# Side-chain changes in a minibinder against a Hungatella transcriptional regulator

A lone tyrosine is the only aromatic residue in the mostly helical site studied here, on a helix-turn-helix transcriptional regulator from Hungatella. All structures and binding outcomes were computed from modelled interfaces, and none was measured.

Target sequence: MPGMGEIIKRLRIENDMTLEELGDKVGVGKSTVRKWENGIIANMKRDKIAKVASVFGVSPSYLMGWDNDEKQEDIEAAASALDLVYNDKNIQLITEKCSQLKNEASIKRLLRYIDLLIEEENEP

Starting binder, 64 residues: SARLLKLIVELVFATNKFVDKVKQIIKEGKEKGYSEKTVRRKFMRALRKYIKEASKLYRQIMAQ

The binder met the target with two helices. Each step changed two binder residues and was compared with the working design, the best one up to that point.

## 1. A2M and A54K

A2, in the first helix, had touched target L117, I118 and E121, and A54, in the second, had rested on target A78. The variant was predicted to bind far worse and was dropped. No reliable pose emerged; either longer side chain may have crowded a close approach.

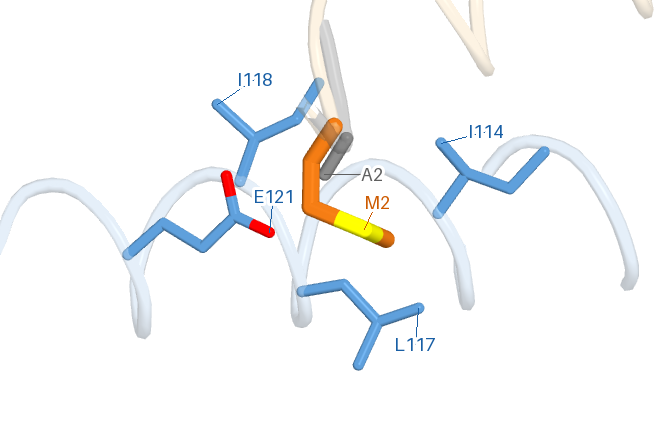
A2M laid onto the earlier pose near target L117, I118 and E121, with the old side chain gray, the new one orange and target residues blue. In every panel, a dashed line is a polar contact in that particular model; some don't hold up in repeat predictions, and the text doesn't count them.

## 2. I8L and F13L

I8 had contacted target I91 and I94, and F13 target C98, L101, I107 and L110. Our calculations indicated that the pair was neutral toward complex formation, and it was not kept. L8 held the same partners, while L13 met target C98, I107 and L111. Leucine apparently supplied enough hydrophobic surface at both positions.

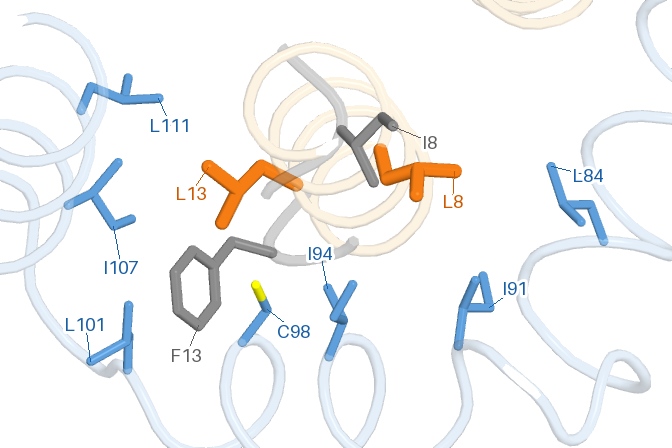
I8L and F13L with target I91, I94, C98 and I107.

## 3. T15N and A54L

T15 had lain against target V85 and Y86, and A54 against target A78. With these changes applied, predicted binding was sharply reduced, and both were discarded. The complex could not be modelled reliably. Asparagine may have been too polar for its neighbours, or leucine too bulky.

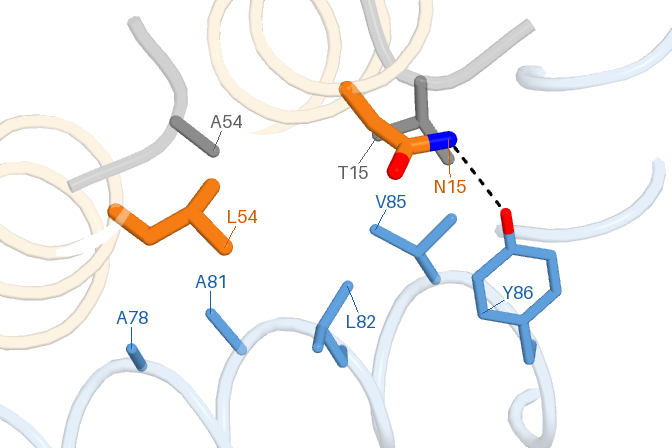
T15N and A54L with target A78, V85 and Y86.

## 4. K6E and T15R

K6 had formed a salt bridge with target D115 and touched I114 and I118; T15 had met target V85 and Y86. The variant was expected to bind far worse and was set aside. Its placement was uncertain. Glutamate could have repelled target D115, and arginine could have brought charge into a hydrophobic patch.

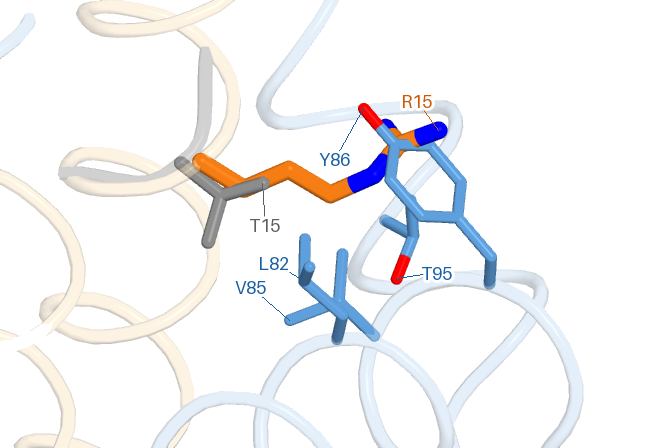
T15R laid onto the earlier pose near target V85 and Y86.

## 5. L11V and V12Q

L11 had contacted target A81 and V85, and V12 had sat among target V85, T95 and C98. Our calculations indicated that the pair strongly disfavored complex formation, so it was dropped. No dependable pose was found. Burying glutamine's polar amide was a plausible cost.

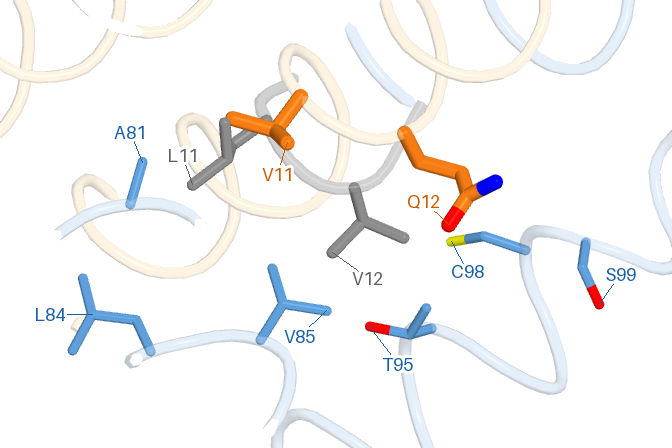
L11V and V12Q with target A81, V85, T95 and C98.

## 6. R59K and I61L

R59 had made a salt bridge with target D74 and a hydrogen bond to the E73 backbone; I61 had touched target L84. With both replaced, binding was presumably maintained, and the working design stood. K59 paired with both acidic residues, while L61 only grazed target L84. Retaining the positive charge probably sufficed.

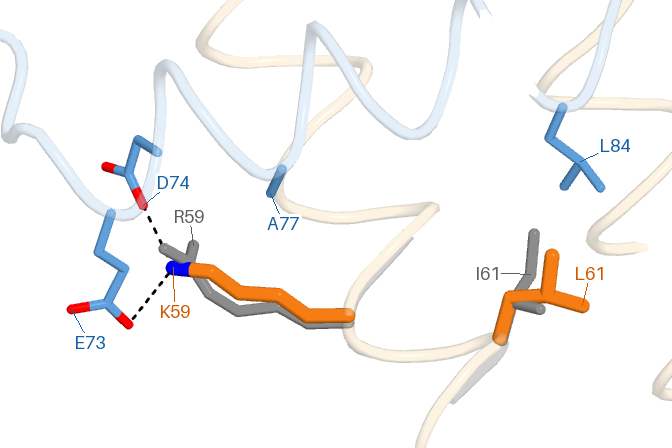
R59K and I61L with target E73, D74 and L84, the old binder laid onto the new pose.

## 7. I8R and R48H

I8 had lain against target I91 and I94, and R48 against E70 in a target loop. The variant was predicted to bind worse and was not kept. Both new residues retained those partners. The cost may have come from placing charge beside two isoleucines, or from losing it beside a glutamate.

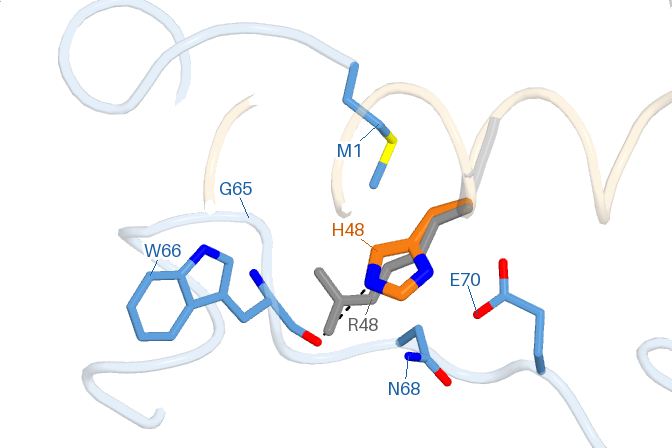
R48H near target W66, N68 and E70, the old binder laid onto the new pose.

## 8. L11V and Y50F

L11 had touched target A81 and V85, and Y50 target L82. Our calculations indicated little effect on complex formation, and neither change was adopted. V11 reached only target V85, F50 stayed on target L82, and binder Y58 lost target L84. Tolerance of L11V here pointed to V12Q as the likelier problem in step 5.

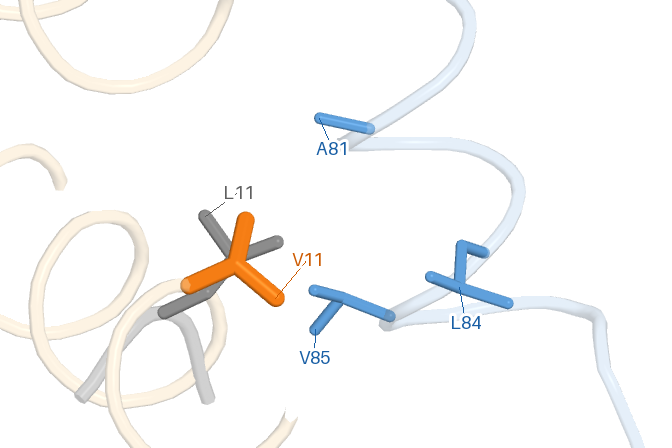
L11V with target A81, L84 and V85.

## 9. R3M and N16L

R3 had only brushed target I118 and N122, and N16 had hydrogen-bonded to target S99. With these changes applied, binding was presumably enhanced, and the variant became the working design.

M3 settled against target I118, and L16 against target C98 and S99. Added hydrophobic contact at one or both positions probably outweighed the lost hydrogen bond. Elsewhere, binder V9 left target C98, and binder R48 came near the like-charged target R10.

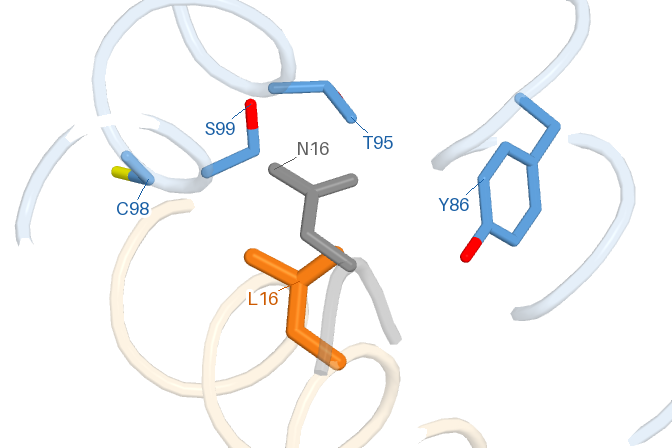
N16L with target T95, C98 and S99.

## 10. K6T and Y58L

K6 had bridged to target D115 while touching I114 and I118, and Y58 had spanned target A77, S80, A81 and L84. The variant was predicted to bind far worse and was discarded. T6 lost the salt bridge and scarcely reached either isoleucine, while L58 kept only target A77. Binder A2, M3 and L5 also lost contacts, suggesting that the first helix had loosened.

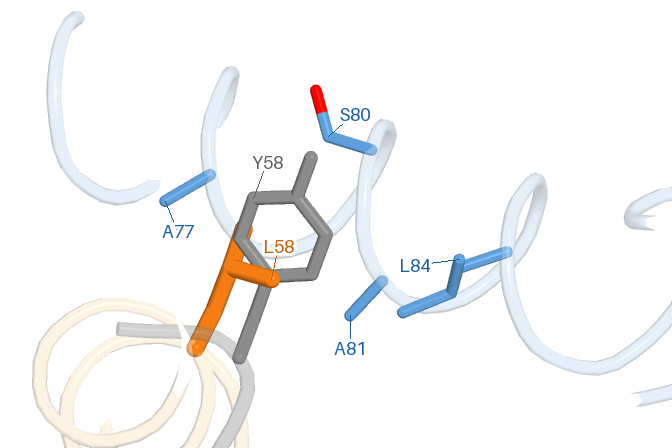
Y58L with target A77, S80, A81 and L84.

## 11. E10R and L11F

E10 had grazed target L111, and L11 had contacted target A81 and V85. Our calculations indicated that the pair strongly disfavored complex formation, and it was dropped. Without a trustworthy pose the cause stayed unclear, although a rigid ring might have fitted poorly at position 11.

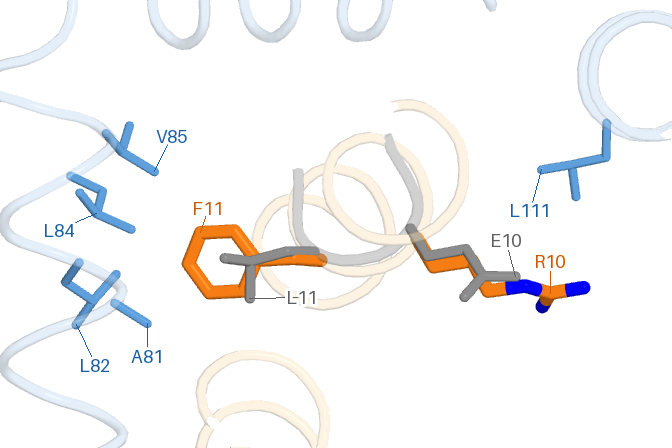
E10R and L11F with target A81, V85 and L111.

## 12. T15V and I51Y

T15 had met target V85 and Y86, and I51 target E70, D74, I75 and A78. With both replaced, binding was presumably reduced, and the working design stood. V15 added target L82, but Y51 kept only target I75 and A78. Binder Y50 gained a hydrogen bond to the target backbone, while R59 lost one. The larger ring may have displaced the second helix.

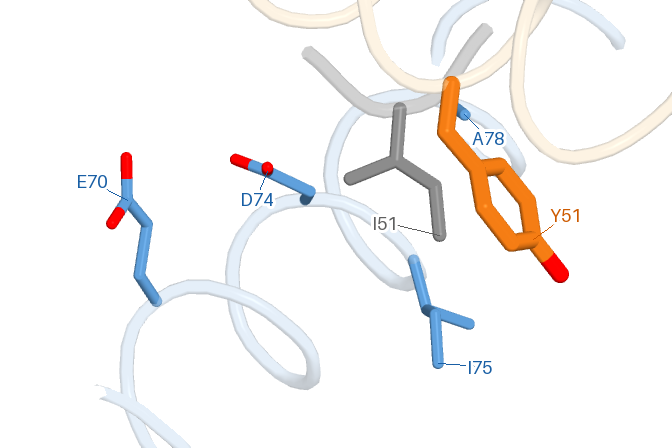
I51Y with target E70, D74, I75 and A78.

## 13. I8T and I61V

I8 had contacted target I91 and I94, and I61 target L84. The variant was expected to bind about as well and was not adopted. T8 retained target I91, and V61 made only marginal contact with target L84. Neither position seemed to need isoleucine's full bulk.

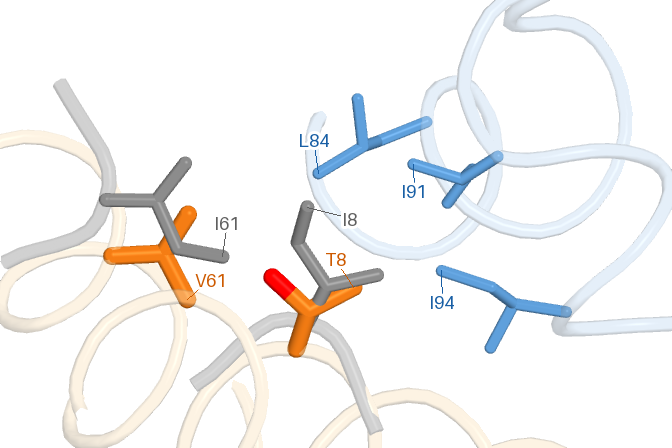
I8T and I61V with target L84, I91 and I94.

## 14. L11M and F13L

L11 had touched target A81 and V85, and F13 target C98, I107 and L110. Our calculations indicated that the pair favored complex formation, and it entered the working design.

M11 extended to target L84 while keeping both earlier partners, and L13 retained target C98 and I107. Binder V12 gained target I94, though R59 lost its hydrogen bond to the target backbone. Methionine's flexible reach may have helped, but neither change was tested alone.

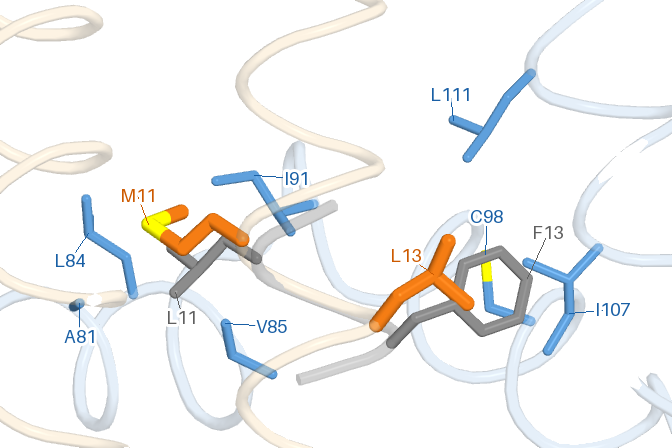
L11M and F13L with target A81, L84, V85, C98 and I107.

## 15. L5N and A54F

L5 had rested on target I114, and A54 on target A78. With these changes applied, predicted binding fell sharply, and both were discarded. No reliable complex formed in the model. Every enlargement of A54 had ended this way, suggesting a tight space, although each came with a second change, here the loss of a hydrophobic leucine.

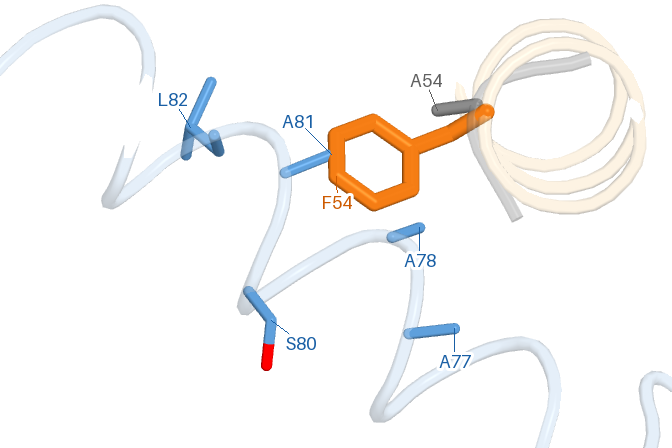
A54F laid onto the earlier pose near target A77, A78 and A81.

## 16. L5W and Y58M

L5 had contacted target I114, and Y58 target A77, S80, A81 and L84. The variant was predicted to bind worse and was set aside. W5 switched to target I94, and M58 lost target S80. New contacts from binder T15 and Y50 evidently did not compensate. Tryptophan may have been too large, or methionine too narrow to replace a ring.

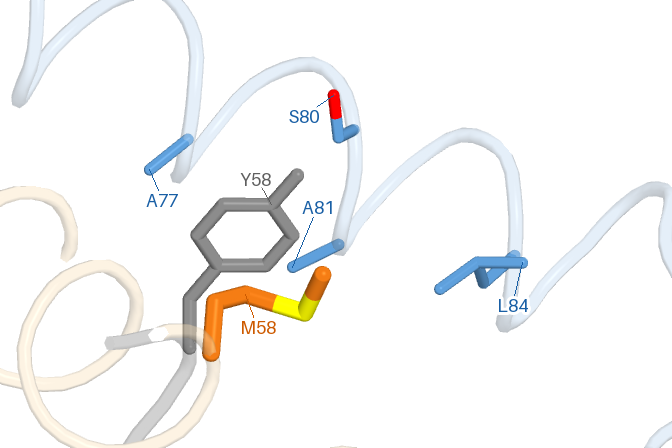
Y58M with target A77, S80, A81 and L84.

## 17. M44N and Y58S

M44, in the second helix, had made no consistent target contact, whereas Y58 had covered target A77, S80, A81 and L84. Our calculations indicated that the pair disfavored complex formation, and it was dropped. N44 likewise lacked a steady partner, and S58 merely brushed target A77. Loss of the ring was the likelier cause.

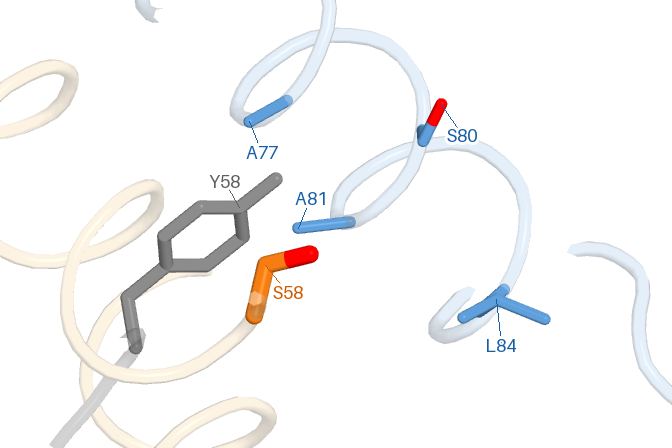
Y58S with target A77, S80, A81 and L84.

## The resulting design

The best design came from step 14 and carried R3M, L11M, F13L and N16L. It was predicted to bind far better than the starting design, with a confidently modelled interface.

Final binder: SAMLLKLIVEMVLATLKFVDKVKQIIKEGKEKGYSEKTVRRKFMRALRKYIKEASKLYRQIMAQ

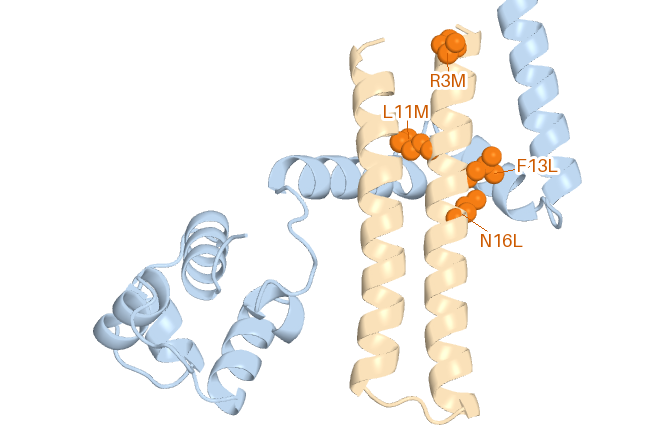
The final complex, with the target pale blue, the binder pale orange and side chains differing from the start as orange spheres.

## What the predictions favored

Because changes came in pairs, these preferences were inferences. Along the binder's first helix, the predictions favored aliphatic side chains and methionine: M3 and L5 against target I118 and I114, M11 across target A81, L84 and V85, and V12, L13 and L16 around target C98. Compact T15 suited target V85 and Y86.

In the second helix, they favored I51 against target I75, a small A54 opposite target A78, and the broad ring of Y58 over target A77, S80, A81 and L84. Positive binder residues at 6, 48 and 59 complemented target D115, E70 and D74, respectively. Binder positions 8 and 61 tolerated modest uncharged replacements.

The predictions argued against bulk at binder position 54, aromatic rings at 5, 11 or 51, larger polar residues at 12 or 15, and removal of the K6 charge or the Y58 ring.